Scientist: The target is acylphosphatase from Pseudothermotoga lettingae: MQALFIKISGRVHGVGFRYFTYKLANKMKIKGYVRNAEDGSVEIHAEAPEEILVEFLKAVSIGPPMATVISVKYERVAGQNFTSFDIVP

The starting nanobody, numbered sequentially, is: QVQLQESGGGLVQAGGSLRLSCTTSGFTSSLRALSWFRQAPGEEREFVGAIKTRDGSTDYADSVKGRFTISRDNAKNTFYLQMNSLKTEDTAVYYCAANRVPVYGFVELYDYWGQGTQVTVSS

The predicted pose of the binder on its target:
């Protein structure tokens, strides 16, 4: 079990990105959250086995059809023992 | 289909410099990250560095920061790894790799790999 913090930059607000991420994470049984950040990025905390996180990372790097993803950064972080995956402020 | 070919490997003394090239061909407009990996005998492939194709930004593994530089020449469909201040620990087979998403690091992200080129750093 691993945890990643992921920051996605580009045209990613107002394009259904948080909903896309929410649906994907729940389908993949990933725990954590997704939010819109003040700097225009989307931030994700994801907890799952590493092989699941790599596939998730690839999928969110593409994003929903209306998004334009320019940059994706990630770092390994401490798990916070989330029991669900939610959209948060 | 994308094809990658490394060149420029060889034998070099510690403290020396070497430049590796990776020529890309095929449907290259879809590539979003271009990266170098290396593999020493008995070890797993490790990330060396990457350049993103849309904004030219680069990132490097800590072990090579300040010594290695990635650049590209779009007219030649080639990207480079300039290796300075080489150490014996840099001895490895170096691979270029590419993927279609603007994220790098994990080997599993990459769909396209070169054959590898040997770099040997002697003391």
């Amino acid at each position: 079990m691993q945890a990643l913090f992921i920051k996605i930059s580009g045209r990613v607000h107002g394009v259904g990105f948080r909903y896309f991420t929410y649906k994907l994470a729940n389908k993949m049984k990933i725990k954590g959250y997704v939010r819109n950040a003040e700097d225009g990025s989307v931030e994700i905390h994801a907890e799952a086995p590493e092989e699941i996180l790599v596939e998730f990372l690839k999928a969110v790097s593409i994003g929903p059809p209306m998004a334009t993803v320019i940059s994706v950064k990630y770092e390994r972080v401490a798990g916070q023992n989330f029991t669900s995956f939610d959209i948060v402020p | 289909q994308v094809q990658l070919q490394e060149s420029g490997g060889g034998l070099v003394q510690a403290g020396g410099s070497l430049r590796l090239s990776c020529t890309t061909s095929g449907f290259t407009s879809s590539l979003r990250a271009l990266s170098w990996f290396r593999q020493a005998p008995g070890e797993e492939r490790e990330f060396v560095g990457a350049i993103k194709t849309r904004d030219g930004s680069t990132d490097y593994a800590d072990s090579v920061k300040g010594r290695f530089t990635i650049s590209r020449d779009n007219a030649k469909n080639t990207f480079y790894l300039q290796m300075n201040s080489l150490k014996t620990e840099d001895t490895a087979v170096y691979y270029c790799a590419a993927n279609r998403v603007p994220v790098y690091g994990f080997v599993e992200l990459y769909d396209y790999w070169g054959q590898g080129t040997q770099v040997t750093v002697s003391s």

Colleague: All structures and binding effects here are computed, not measured.

Scientist: The first mutant is Arg32Tyr+Glu108Leu. In the binder, CDR1's Arg32 hydrogen-bonds to the backbone of target Val69, while CDR3's Glu108 grazes target Val54 and Lys58. What happens to binding?

Colleague: It is predicted to go down, so the start remains the running best. No reliable pose emerges, and either mutation could be responsible.

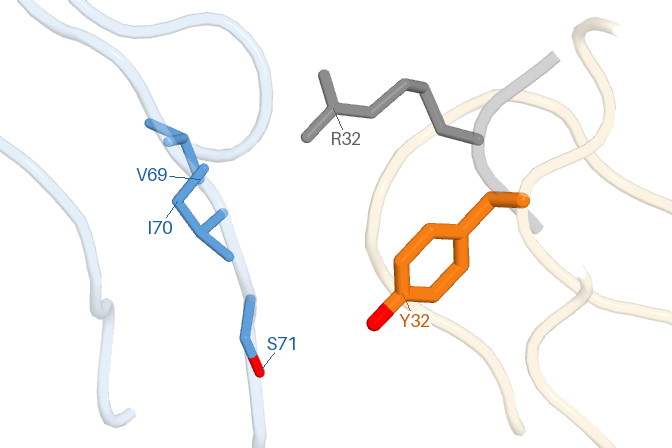
Arg32Tyr near target Val69, Ile70 and Ser71, with the old side chain gray, the new one orange and target residues blue. Only one of the repeated predictions is pictured each time, with dashes for its possible hydrogen bonds; the text follows the consensus of the predictions, so the two can differ.

Scientist: Leu109Asp replaces a CDR3 leucine resting on Val54 in a target helix. Is that a stronger or weaker candidate?

Colleague: Weaker, the prediction suggests, with the binder's placement uncertain. A charged carboxylate probably suits that nonpolar contact poorly.

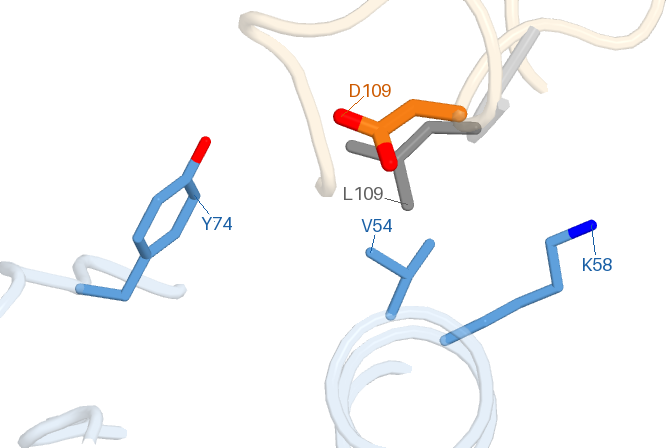
Leu109Asp laid onto the earlier design's pose, with target Val54, Lys58 and Tyr74.

Scientist: In Arg54Ile+Tyr104Thr, CDR2's Arg54 has no steady partner, and CDR3's Tyr104 makes a backbone hydrogen bond to target Tyr74. What is the expected affinity change?

Colleague: An increase, making this the running best. Binder Ile54 and Asp55 now pack against target Ile70, while binder Pro102 and Val103 gain target Val69 and Ser61, respectively. Thr104 keeps the backbone bond. Covering nonpolar Ile70 plausibly helps, though neither mutation is tested alone.

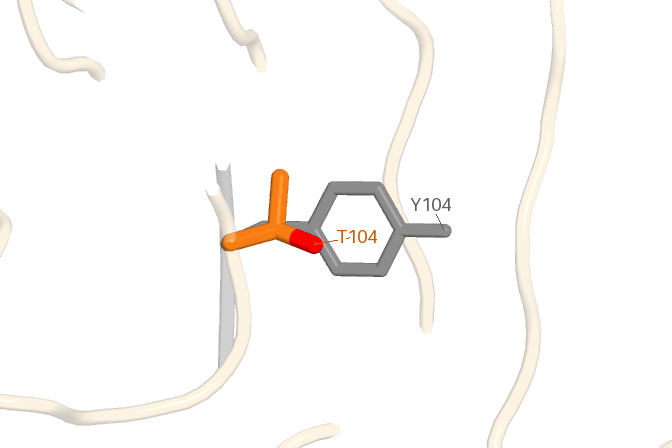
Tyr104Thr, with no target residue close enough to draw.

Scientist: Glu108Lys reverses the charge of the residue skimming target Val54 and Lys58. What does binding do?

Colleague: It likely goes up, by the prediction, and Lys108 is carried forward. It forms a salt bridge with target Glu51 and a backbone hydrogen bond to target Lys58. A positive charge probably suits this acidic end of the helix.

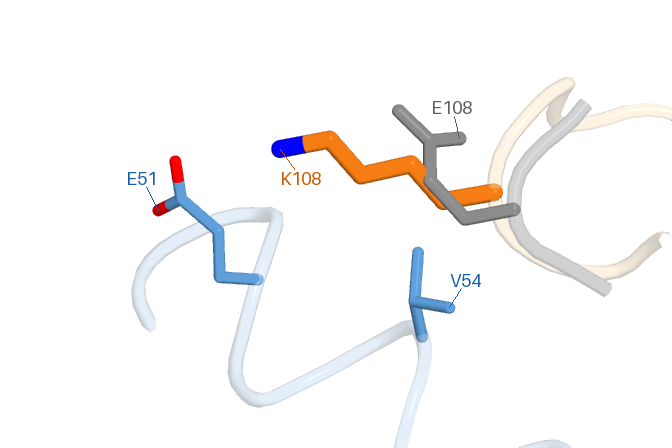
Glu108Lys with target Glu51 and Val54.

Scientist: Gly105Ile adds a side chain where CDR3 just brushes target Tyr74. Stronger or weaker?

Colleague: Much weaker in the prediction, with no dependable pose. The loop may need glycine's small size or its unusual backbone freedom.

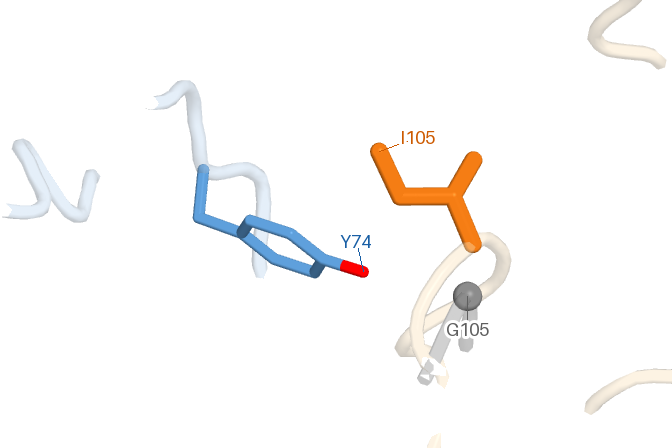
Gly105Ile with target Tyr74.

Scientist: Leu109Asn changes the leucine now lying against target Val54 and Lys58. How is affinity expected to change?

Colleague: A large decrease, and the complex cannot be placed with confidence. Asparagine is neutral, so losing leucine's nonpolar packing seems costly even without adding a charge.

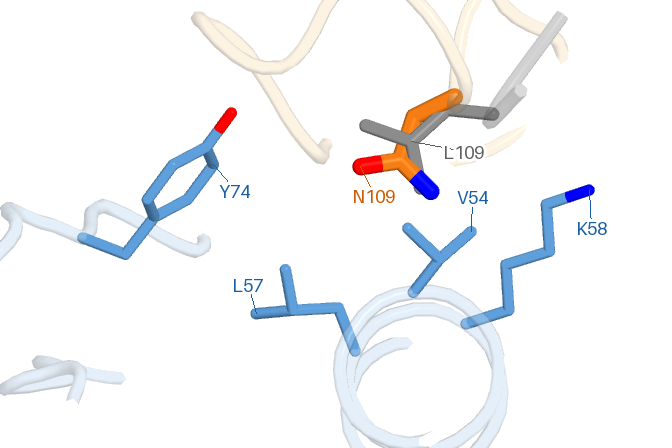
Leu109Asn with target Val54, Leu57, Lys58 and Tyr74.

Scientist: Pro102Tyr+Phe106Trp enlarges two CDR3 residues. Pro102 touches target Ser61, and Phe106 sits among target Glu50, Val54, Leu57, Tyr74 and Arg76. What happens to binding?

Colleague: Predicted binding drops sharply. Tyr102 packs against target Ile70 and pairs backbones with Val72. Trp106 keeps those neighbors, adds target Leu4 and hydrogen-bonds to Glu50. Binder Lys108 gains a salt bridge to that glutamate, although Leu109 loses target Val54. These mostly added contacts don't explain the drop.

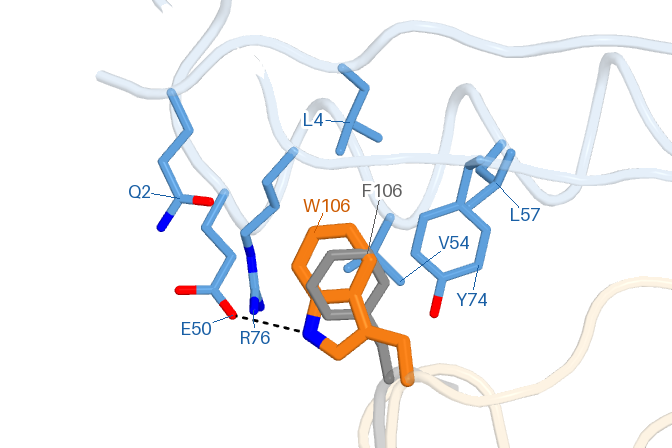
Phe106Trp with target Leu4, Glu50, Val54, Leu57, Tyr74 and Arg76.

Scientist: Val101Thr alters a CDR3 valine nestled against target Ser61 and Ile62. Would it be a stronger or weaker candidate?

Colleague: Far weaker, as modelled. Thr101 retains only Ser61, while binder Pro102 loses that serine and Phe106 loses target Arg76. Threonine is nearly valine's shape, so the likely problem is a hydroxyl where Ile62 favors hydrocarbon.

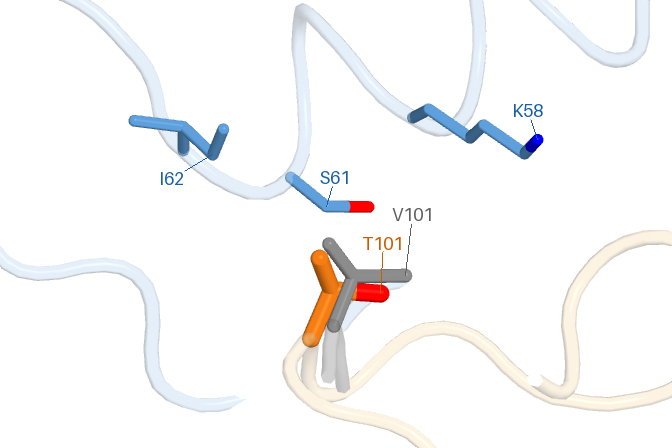
Val101Thr with target Lys58, Ser61 and Ile62.

Scientist: Leu109Ile swaps the leucine on target Val54 and Lys58 for its isomer. What is the expected affinity change?

Colleague: A large decrease, without a trustworthy pose. Isoleucine branches closer to the backbone. Taken with aspartate and asparagine, this suggests the position needs leucine's shape as well as its hydrophobicity.

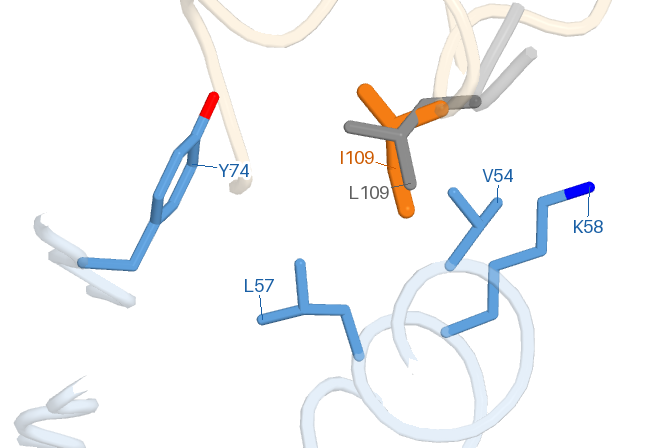
Leu109Ile with target Val54, Leu57, Lys58 and Tyr74.

Scientist: Lys108Tyr replaces the lysine with the salt bridge to target Glu51 and backbone bond to Lys58. How does binding respond?

Colleague: It is predicted to fall steeply, and no clear binding arrangement appears. Tyrosine cannot form the salt bridge, and its ring may also fit poorly.

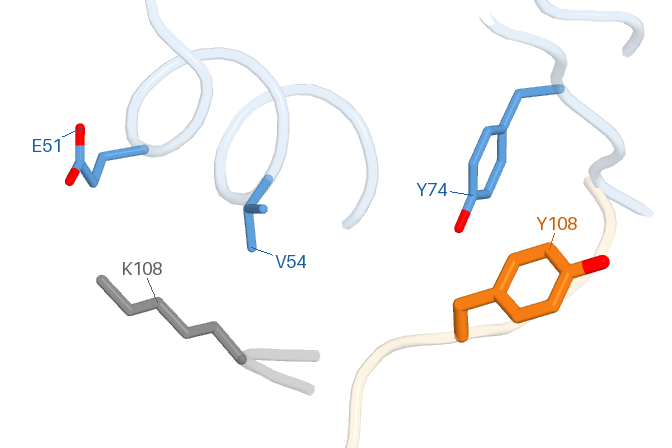
Lys108Tyr laid onto the earlier design's pose, with target Glu51, Val54 and Tyr74.

Scientist: Val101Leu+Thr104Tyr lengthens the residue on target Ser61 and Ile62, and restores tyrosine where the backbone bonds to target Tyr74. Stronger or weaker?

Colleague: Much stronger, by the prediction, and it becomes the running best. Leu101 reaches target Lys58 as well as Ser61 and Ile62. Tyr104 keeps the backbone bond, while Pro102 loses target Ser61. Leucine may fill the space along the helix better, but tyrosine's contribution cannot be separated.

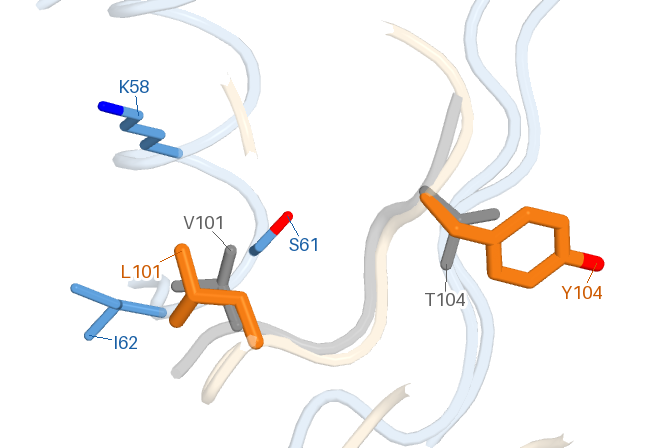
Val101Leu+Thr104Tyr with target Lys58, Ser61 and Ile62.

Scientist: Leu101Trp+Phe106Leu changes that leucine and the ring spanning target Glu50, Val54, Leu57, Tyr74 and Arg76. What is expected for affinity?

Colleague: A decrease. Trp101 misses target Ser61, and Leu106 contacts only Tyr74. Binder Arg32 and Pro102 lose target Val69, and Lys52 shifts from target Ser71 to the Ile70 backbone. Despite some new packing nearby, leucine may underfill phenylalanine's site, or tryptophan may displace the loop.

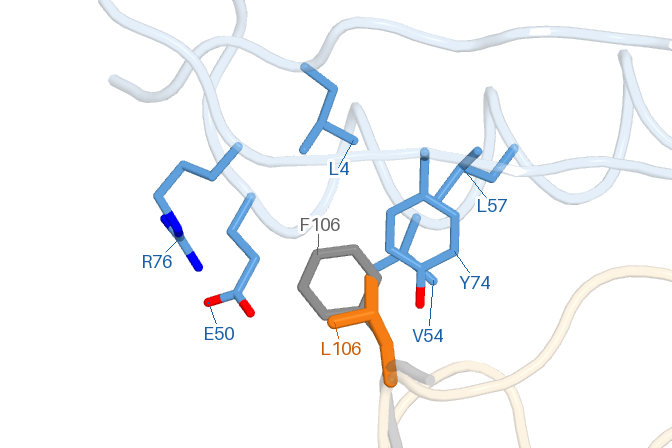
Phe106Leu with target Leu4, Glu50, Val54, Leu57, Tyr74 and Arg76.

Scientist: In Leu101Thr+Val103Ile, the leucine covers target Lys58, Ser61 and Ile62, and CDR3's Val103 lies on target Val72 and Tyr74. What happens to binding?

Colleague: Computed binding goes far down. Ile103 adds target Leu57 and Ser61, but Thr101 holds only Ser61. The hydrogen bonds from Arg32 to target Val69 and from Pro102 to target Val72 disappear. Threonine is the likelier culprit, given its earlier effect alone.

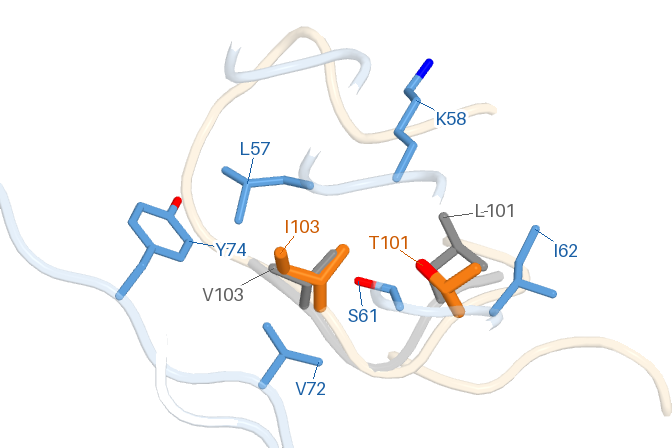
Leu101Thr+Val103Ile with target Leu57, Lys58, Ser61, Ile62, Val72 and Tyr74.

Scientist: Arg32Ile+Lys108Asp removes two positive charges. Arg32 bonds to target Val69, and Lys108 now shows only its backbone bond to target Lys58. A stronger or weaker candidate?

Colleague: Weaker, the prediction says. Ile32 finds no lasting partner, Asp108 keeps the backbone bond, and Pro102 regains target Ser61. The cost could come from losing arginine's bond, or from placing negative charge near target Glu51.

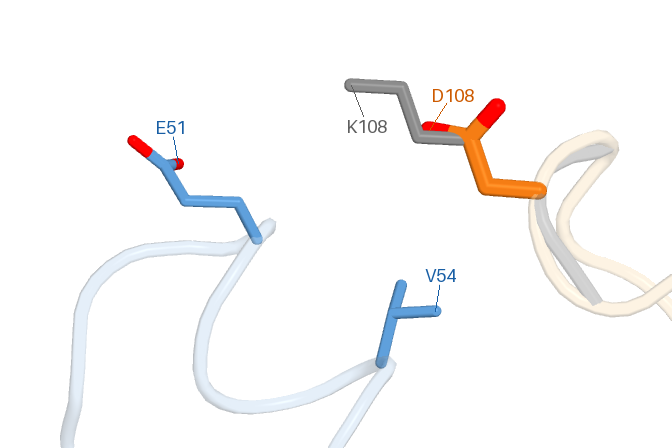
Lys108Asp with target Glu51 and Val54.

Scientist: Leu101Ala+Pro102Leu trims the leucine on the target helix and replaces a proline that now rests on target Val69 and Ile70, pairing backbones with Val72. What is the expected affinity change?

Colleague: A large decrease. Ala101 hardly reaches target Ser61, and Leu102 keeps the packing but loses the backbone pairing. Binder Arg32, Lys52 and Lys108 also lose their hydrogen bonds. Leucine's bulk, proline's rigidity or both may keep the loop seated.

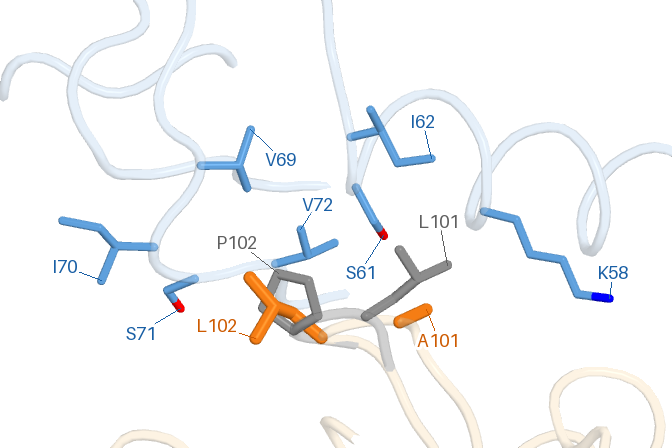
Leu101Ala+Pro102Leu with target Lys58, Ser61, Ile62 and Val69 through Val72.

Scientist: Lys52Arg+Val103Ile changes the CDR2 lysine hydrogen-bonded to target Ser71 and the valine on target Val72 and Tyr74. What does binding do?

Colleague: It is predicted to go down. Arg52 keeps the bond and packs against Ser71 but lies close to target Lys73, and Ile103 adds target Leu57. Binder Arg32 and Lys108 lose their hydrogen bonds. Charge repulsion or crowding by isoleucine could be responsible.

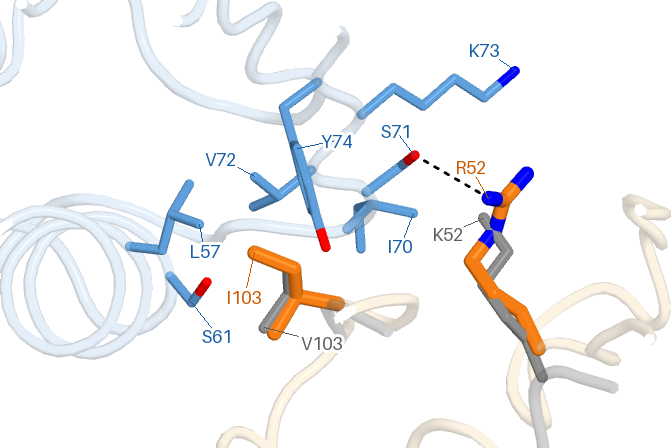
Lys52Arg+Val103Ile with target Leu57, Ser61 and Ile70 through Tyr74.

Scientist: Which design ranks best overall?

Colleague: The one carrying Arg54Ile+Val101Leu+Glu108Lys, with position 104 back at tyrosine. It ranks far above the start, and its interface is confidently predicted: QVQLQESGGGLVQAGGSLRLSCTTSGFTSSLRALSWFRQAPGEEREFVGAIKTIDGSTDYADSVKGRFTISRDNAKNTFYLQMNSLKTEDTAVYYCAANRLPVYGFVKLYDYWGQGTQVTVSS

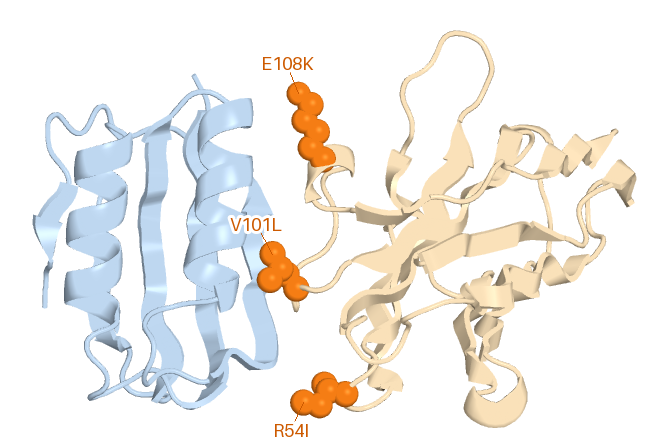
The whole final complex, target pale blue and binder pale orange, with side chains that differ from the start as orange spheres.

Scientist: What does this target want from a binder?

Colleague: The predictions favor a CDR3 that lays closely fitting nonpolar side chains across the target's helix and neighboring strand. That means Leu101 against target Ser61 and Ile62, Val103 on Val72 and Tyr74, Phe106 between helix and strand, and Leu109 on Val54 and Lys58. Backbone hydrogen bonds from binder Pro102, Tyr104 and Phe106 fasten the loop to the strand, with glycine preferred at 105.

Around that core, they favor binder Arg32 and Lys52 as hydrogen-bond donors, Ile54 over target Ile70, and lysine at 108. They disfavor threonine at 101, isoleucine at 105, tyrosine at 108, and polar or differently branched residues at 109. Replacing Pro102, enlarging Val103 or resizing Phe106 also looks unfavorable, though that evidence comes only from paired mutations.